The target is the ribosomal protein eL8/eL30/eS12/Gadd45 domain-containing protein from Eubacteriales.

Target sequence: MRPDKVLSMIGIAARAGSIASGEFSTEKAVKGGKACLVILAKDASQNTRKHFSDMCGYRHIPLYEYADKKQLGNCIGKECRASMAVTDQNLAGAIVKKLTETEQLNNGGNR

Starting minibinder: MSYKELKNKLLKLLKEGKDEEILKELEKQNAEMAKILIYAIVDIGNDFADEGSPFWKRLIRVLERMMKIAKEIERKENQ

The two are predicted to dock like this:
Amino acid sequence: MRPDKVLSMIGIAARAGSIASGEFSTEKAVKGGKACLVILAKDASQNTRKHFSDMCGYRHIPLYEYADKKQLGNCIGKECRASMAVTDQNLAGAIVKKLTETEQLNNGGNR
Amino acid sequence: MSYKELKNKLLKLLKEGKDEEILKELEKQNAEMAKILIYAIVDIGNDFADEGSPFWKRLIRVLERMMKIAKEIERKENQ
Repeated sequence: MRPDKVLSMIGIAARAGSIASGEFSTEKAVKGGKACLVILAKDASQNTRKHFSDMCGYRHIPLYEYADKKQLGNCIGKECRASMAVTDQNLAGAIVKKLTETEQLNNGGNR
Repeated sequence: MSYKELKNKLLKLLKEGKDEEILKELEKQNAEMAKILIYAIVDIGNDFADEGSPFWKRLIRVLERMMKIAKEIERKENQ
């Protein structure tokens, strides 16, 4: 099984104590100024997307949609998670760098 | 020094259990280089560490200490 590098990095961040997961904890981290990055599952509800998109946009917090709720929950040793915040700016930067590399691969057909 | 050379040096230090040398090197750096060092440790974890292995557990402990040092570097640069 080939590990997903973004999910693996999120798992490392969770083990280092730098993930707030679930809508309540994610919102608390954003409003409290602790969130450096928010990740939403691609199958999160429209209400969840709008809520965090508005909140993060107002506060200039990077927001990415990645994976699904099952994948996000599993990579941190939990059940489904629609949302999470990375609360350390250096780990957030590392994850964003890998996220943007993954977006390049998703656009890369063989030319 | 290239990023590849930096990553290989850090991997060797981690495997040899020379955690304090990594932390001492980090303490000498500015905030931008501290971010690069932390990224390299995370990248090593992604490439070479099985979750839950002894190496992975050591890497997590080193990373936690690096994050604290980097936060202090960033604070000093903002003064």

All structures and binding outcomes here are computational predictions, and none has been measured.

## Mutant 1: Y39D

Q: What happens when Y39D puts an aspartate in the binder's third helix?

A: The mutant is inferior by the score to the starting design, which remains the parent, the best design so far. Y39 lies against target A94 and K97 and hydrogen bonds to K98. The mutant has no reliable predicted pose, but aspartate is probably too short and polar to replace the ring.

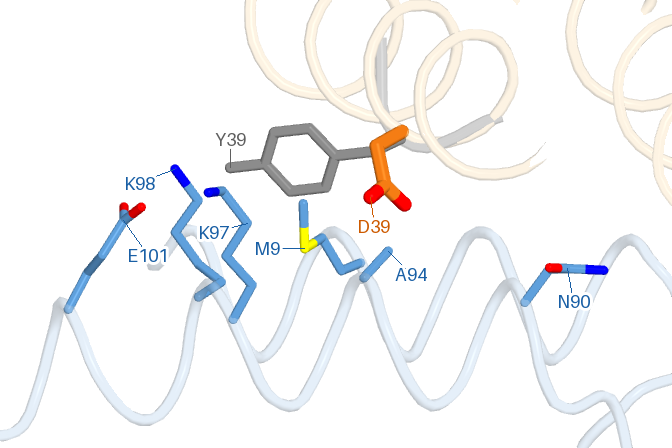
Y39D on the parent's pose near target A94, K97 and K98, with the old side chain gray, the new one orange and target residues blue. Dashes in these pictures mark polar contacts in a single prediction; the text goes by what most predictions agree on, which may be fewer bonds.

## Mutant 2: I38V

Q: How does the neighboring substitution I38V fare?

A: By the model, it is less likely to bind than the parent. Binder I38 rests against target N90, and with valine the complex becomes uncertain. Valine keeps the branching but loses one carbon, which suggests that reach matters here.

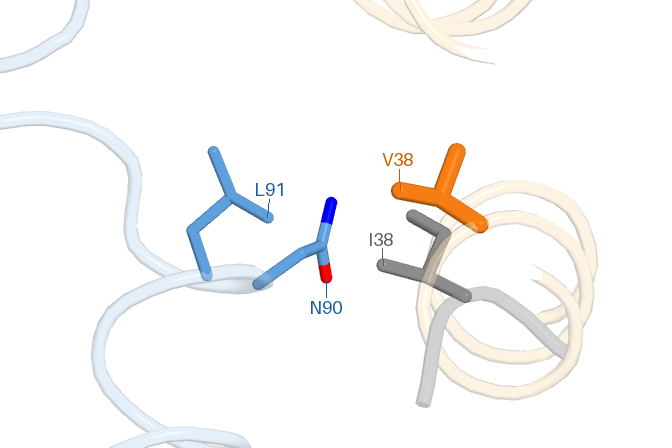
I38V beside target N90 and L91.

## Mutant 3: L63F

Q: What does L63F do in the binder's fourth helix?

A: It gives a design that is inferior by the score. Binder L63 makes a hydrophobic contact with target L91. The model cannot place the mutant with confidence, perhaps because a rigid ring fits poorly where the two leucines met.

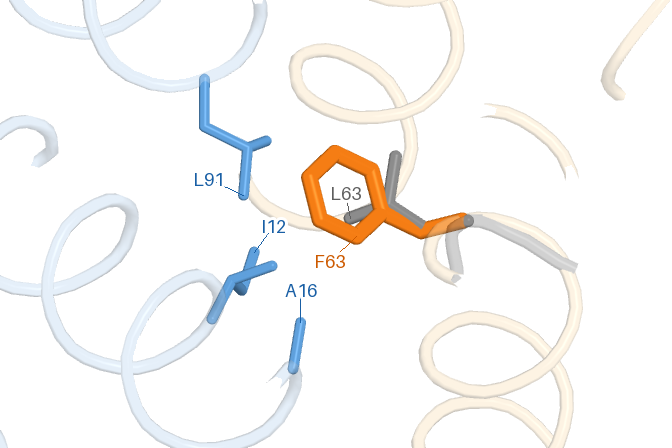
L63F on the parent's pose, with target I12, A16 and L91.

## Mutant 4: E51P

Q: What about E51P, in a loop of the binder?

A: Binding is less likely, by the model. E51 has no steady target contact in the parent, and the mutant has no dependable pose, so contacts do not explain the result. Proline may restrict the loop between the two contacting helices.

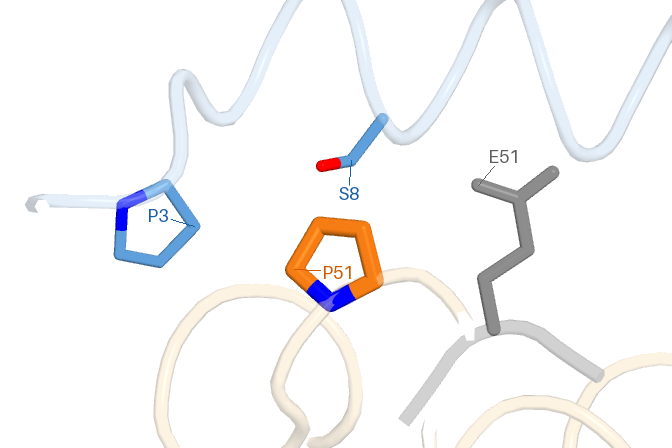
E51P with target P3 and S8.

## Mutant 5: M67K

Q: How does the fourth helix respond to M67K?

A: By the score, the mutant is inferior to the parent. Binder M67 nestles against target A16, D88 and L91. Lysine could in principle pair with D88, but no convincing complex emerges. Burying a charge beside alanine and leucine may cost too much.

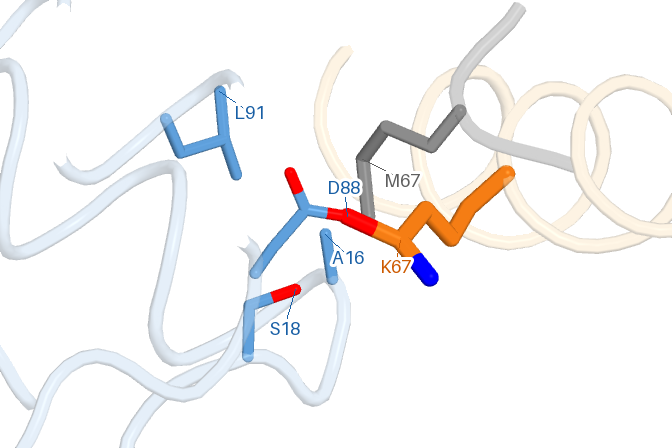
M67K among target A16, S18, D88 and L91.

## Mutant 6: E64K

Q: What follows when E64K reverses a charge on the same helix?

A: This mutant is far superior by the score and becomes the parent. Both glutamate and lysine touch target A16, so the contacts do not account for the large gain. A broader electrostatic effect is possible, but that is only a guess.

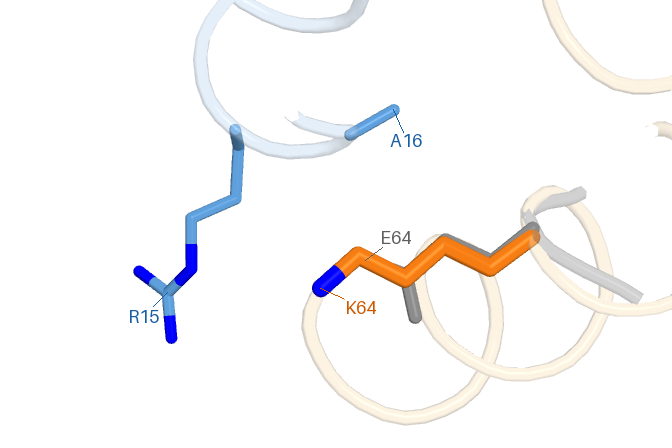
E64K beside target R15 and A16.

## Mutant 7: L63Y

Q: With K64 now in the binder, what does L63Y do?

A: It makes binding far less likely, by the model. The parent's leucine meets target L91, whereas the tyrosine mutant cannot be reliably positioned. Like phenylalanine, tyrosine may be too bulky, and it also brings a hydroxyl to a nonpolar contact.

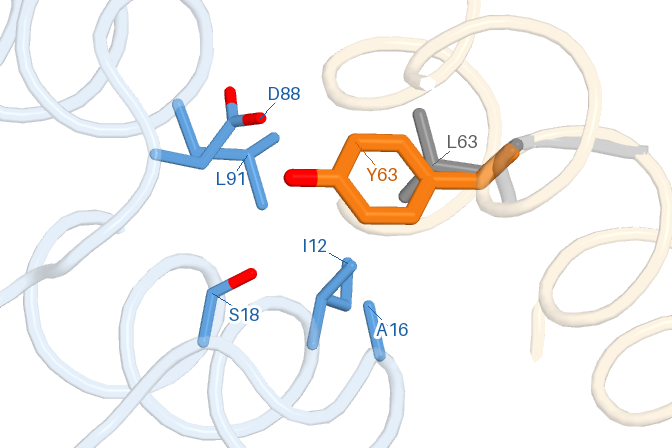
L63Y on the parent's pose, near target I12, A16, D88 and L91.

## Mutant 8: N46D

Q: How does N46D, in the third helix, compare with the parent?

A: It is far inferior by the score. Binder N46 touches target K5 and hydrogen bonds to S8. Aspartate keeps both interactions, adds packing against S8 and forms a salt bridge with K5. Binder D43 also pairs with K5, while binder M67 loses its contact with target A16.

Extra salt bridges therefore do not guarantee a better prediction. The lost packing, or the cost of stripping water from a charged group, may outweigh them.

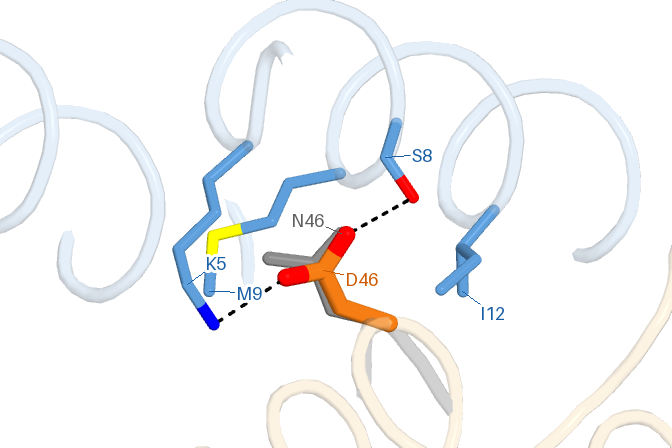
N46D with target K5, S8, M9 and I12.

## Mutant 9: E74V

Q: What is the effect of E74V, late in the fourth helix?

A: The model rates this mutant less likely to bind. Binder E74 hydrogen bonds to target N90. Valine's side chain cannot do that and finds no steady contact of its own, so the missing bond is a plausible cause.

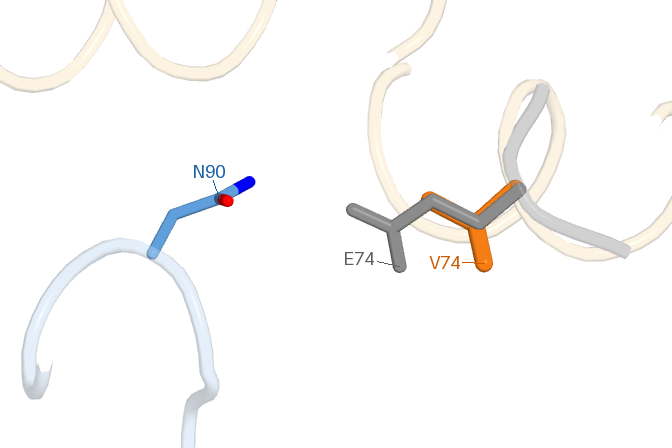
E74V beside target N90.

## Mutant 10: L63W

Q: What happens when L63W brings tryptophan into the fourth helix?

A: The result is far inferior by the score. Where leucine fitted against target L91, tryptophan yields no trustworthy pose. Three aromatic residues have now lost to leucine, pointing to limited room at this position.

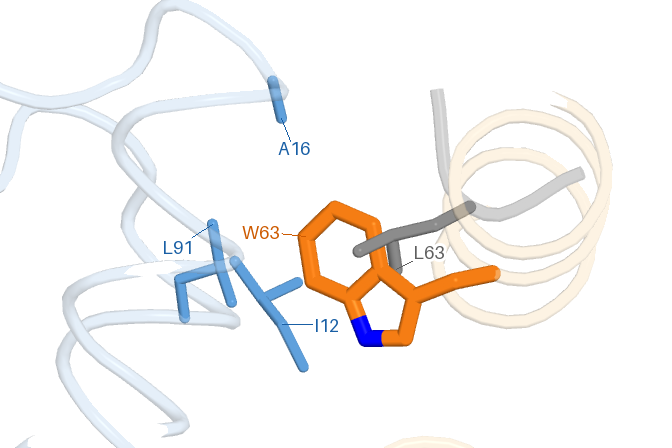
L63W with target I12, A16 and L91.

## Mutant 11: Y39L and V42I

Q: How do Y39L and V42I fare together in the third helix?

A: By the model, the double mutant is far less likely to bind. Binder L39 still touches target A94 and K97, but lacks the contact with M9 and the hydrogen bond to K98 that tyrosine makes in this parent. Binder I42 keeps valine's contact with target M9 and also reaches L91, while binder D43 gains a salt bridge to target K98.

Losing the tyrosine or crowding position 42 could be responsible, and the pair cannot separate the two.

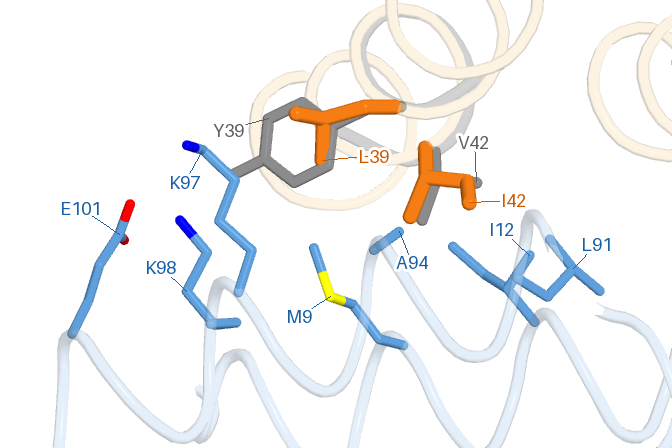
Y39L and V42I with target M9, L91, A94, K97 and K98.

## Mutant 12: V42R

Q: What does V42R do on its own?

A: The score marks it as far inferior to the parent. Binder V42 sits against target M9, and with arginine the model finds no clear binding arrangement. A long, charged side chain probably suits this hydrophobic spot poorly.

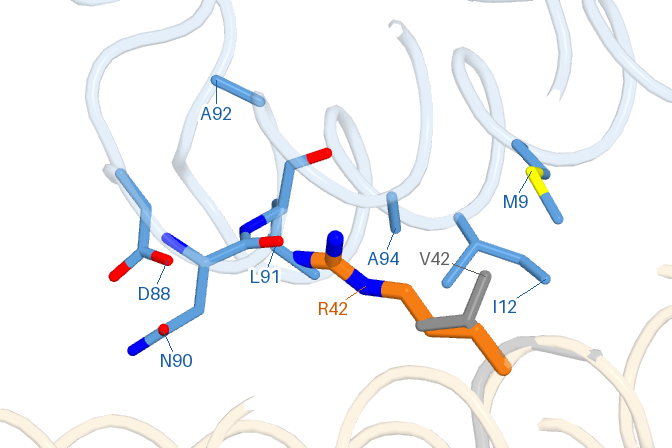
V42R on the parent's pose, near target M9, I12, L91 and A94.

## Mutant 13: Y39Q and I60R

Q: What comes of pairing Y39Q in the third helix with I60R in the fourth?

A: Binding becomes far less likely, by the model. In the parent, Y39 contacts target M9, A94, K97 and K98, while I60 lies against target I12 and R15. The mutant's pose is uncertain. Glutamine gives up the aromatic surface, and arginine may repel target R15, so either or both could be at fault.

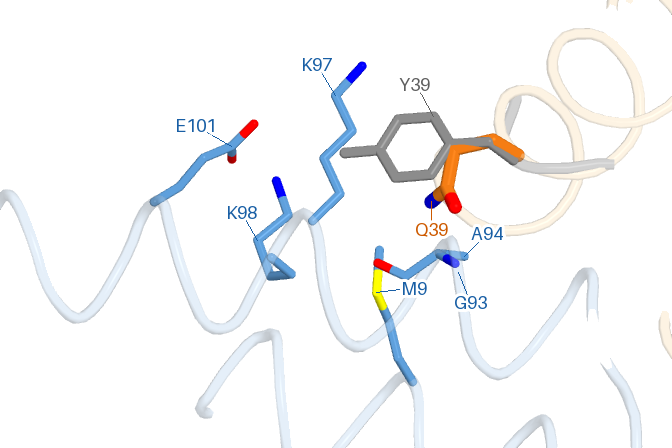
Y39Q on the parent's pose, with target M9, A94, K97 and K98.

## Mutant 14: W56M and K64E

Q: What if W56M is combined with K64E, both in the fourth helix?

A: The mutant is about level with the parent by the score, and neither substitution is kept. Binder W56 leans on target R15, which methionine only grazes. Position 64 touches target A16 with either side chain.

Undoing E64K might have been expected to cost a lot. Methionine may compensate, but the contacts do not show how, and W56M is not tested alone.

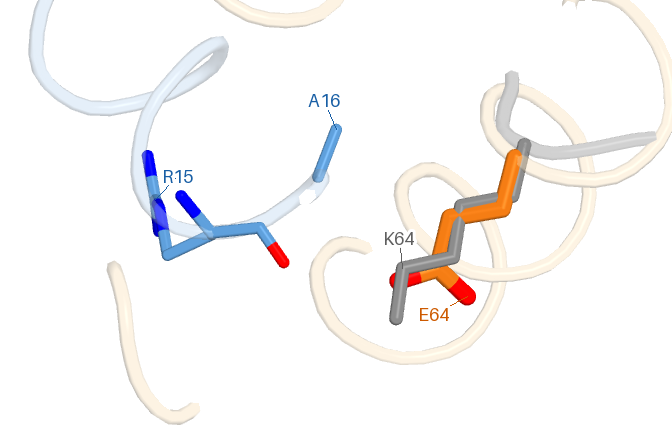
K64E beside target R15 and A16.

## Mutant 15: M67K

Q: How does M67K behave in a parent that carries K64?

A: Here it is far less likely to bind, by the model. Methionine still contacts target A16, D88 and L91 in the parent, and lysine again leaves the complex unresolved. Losses in both backgrounds suggest that this site prefers an uncharged, hydrophobic side chain.

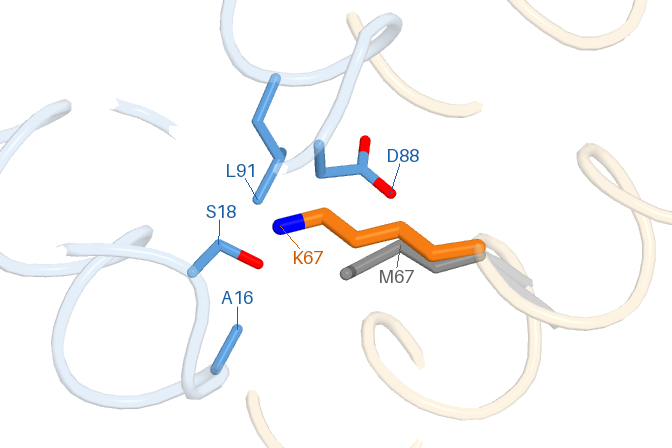
M67K on the parent's pose, among target A16, S18, D88 and L91.

## Mutant 16: I38N

Q: What does I38N bring to the third helix?

A: It leaves the design far inferior by the score. Binder I38 meets target N90, and although two asparagines could hydrogen bond, no credible pose results. Taken with I38V, this suggests that isoleucine's nonpolar bulk is useful even against a polar neighbor.

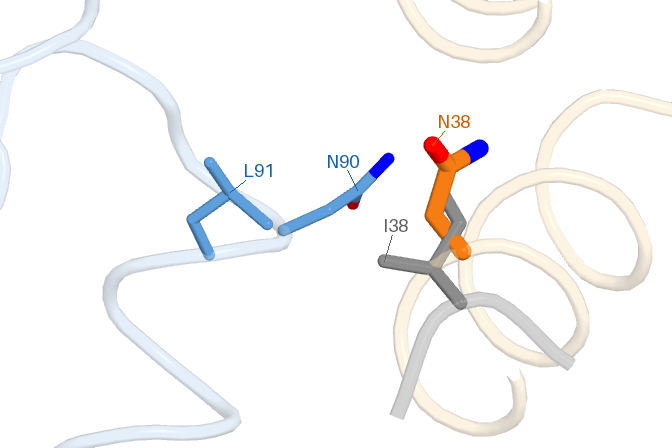
I38N beside target N90 and L91.

## Mutant 17: W56F

Q: What happens when W56F puts a smaller ring in the fourth helix?

A: The mutant is more likely to bind, by the model, and becomes the parent. Phenylalanine keeps tryptophan's contact with target R15 and adds I12. Binder V42 also reaches target I12, binder N46 hydrogen bonds to the backbone of target M9, and binder E51 forms a salt bridge with target R15.

Binder Y39 loses its hydrogen bond to target K98, so that bond appears dispensable. The smaller ring may let the binder settle more snugly around target I12.

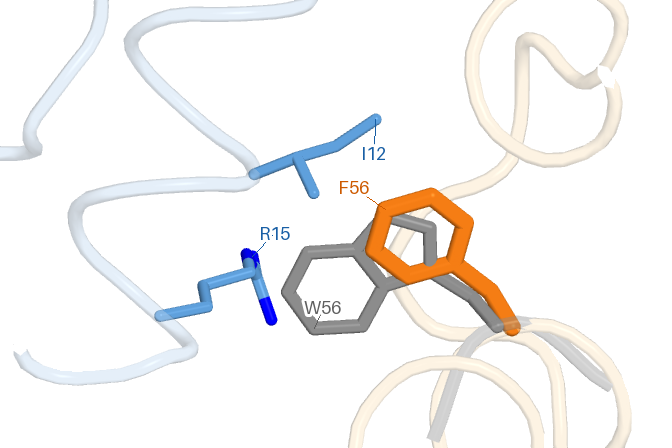
W56F with target I12 and R15.

## Mutant 18: N46V and A49P

Q: How do N46V in the third helix and A49P in the following loop fare together?

A: The pair is superior by the score, and both are kept. In the parent, N46 touches target K5 and M9 and hydrogen bonds to their backbones and to S8. Valine trades those bonds for packing against all three residues. Neither alanine nor proline at binder position 49 makes steady target contact.

Elsewhere, binder Y39 gains target G93 and loses M9, binder V42 loses target I12, and binder D47 loses its salt bridge to target K5. Nonpolar packing by valine or a stiffer loop could explain the gain, but neither substitution is isolated.

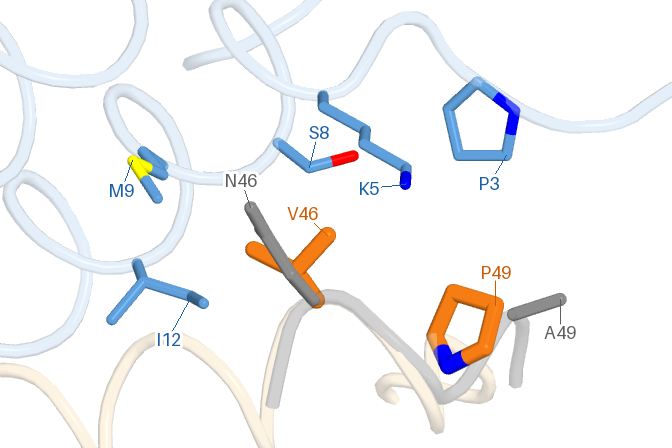
N46V and A49P with target P3, K5, S8, M9 and I12.

## The overall best design

The best design carries N46V, A49P, W56F and E64K. It has a confidently predicted interface and, by the model, is far more likely to bind than the start.

Final sequence: MSYKELKNKLLKLLKEGKDEEILKELEKQNAEMAKILIYAIVDIGVDFPDEGSPFFKRLIRVLKRMMKIAKEIERKENQ

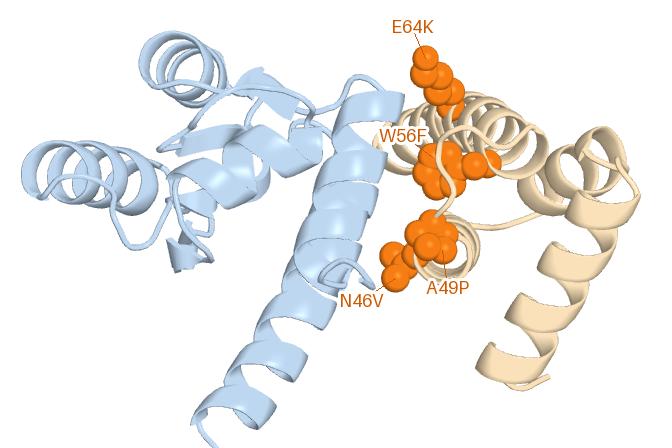
The whole final complex, with the target pale blue, the binder pale orange and side chains that differ from the start as orange spheres.

## What this target wants

The predictions favor two binder helices presenting mostly hydrophobic side chains of well-matched size. On the third helix, that means isoleucine at 38 against target N90, tyrosine at 39 across G93, A94 and K97, and a compact valine at 42 on M9. Valine at 46, favored together with proline at 49, covers target K5, S8 and M9.

On the fourth helix, they favor phenylalanine at 56 on target I12, isoleucine at 60 on I12 and R15, leucine at 63 on L91, and methionine at 67 against A16, D88 and L91. Lysine at 64, beside target A16, brings a large predicted gain for reasons that remain unclear.

Polar residues complete the modelled interface: binder E51 pairs with target R15, while binder K35 touches target N90 and binder E74 hydrogen bonds to it. The predictions disfavor aromatic rings at binder position 63, smaller or polar replacements at 38, aspartate at 39 or 46, positive charge at 42 or 67, proline at 51 and valine at 74.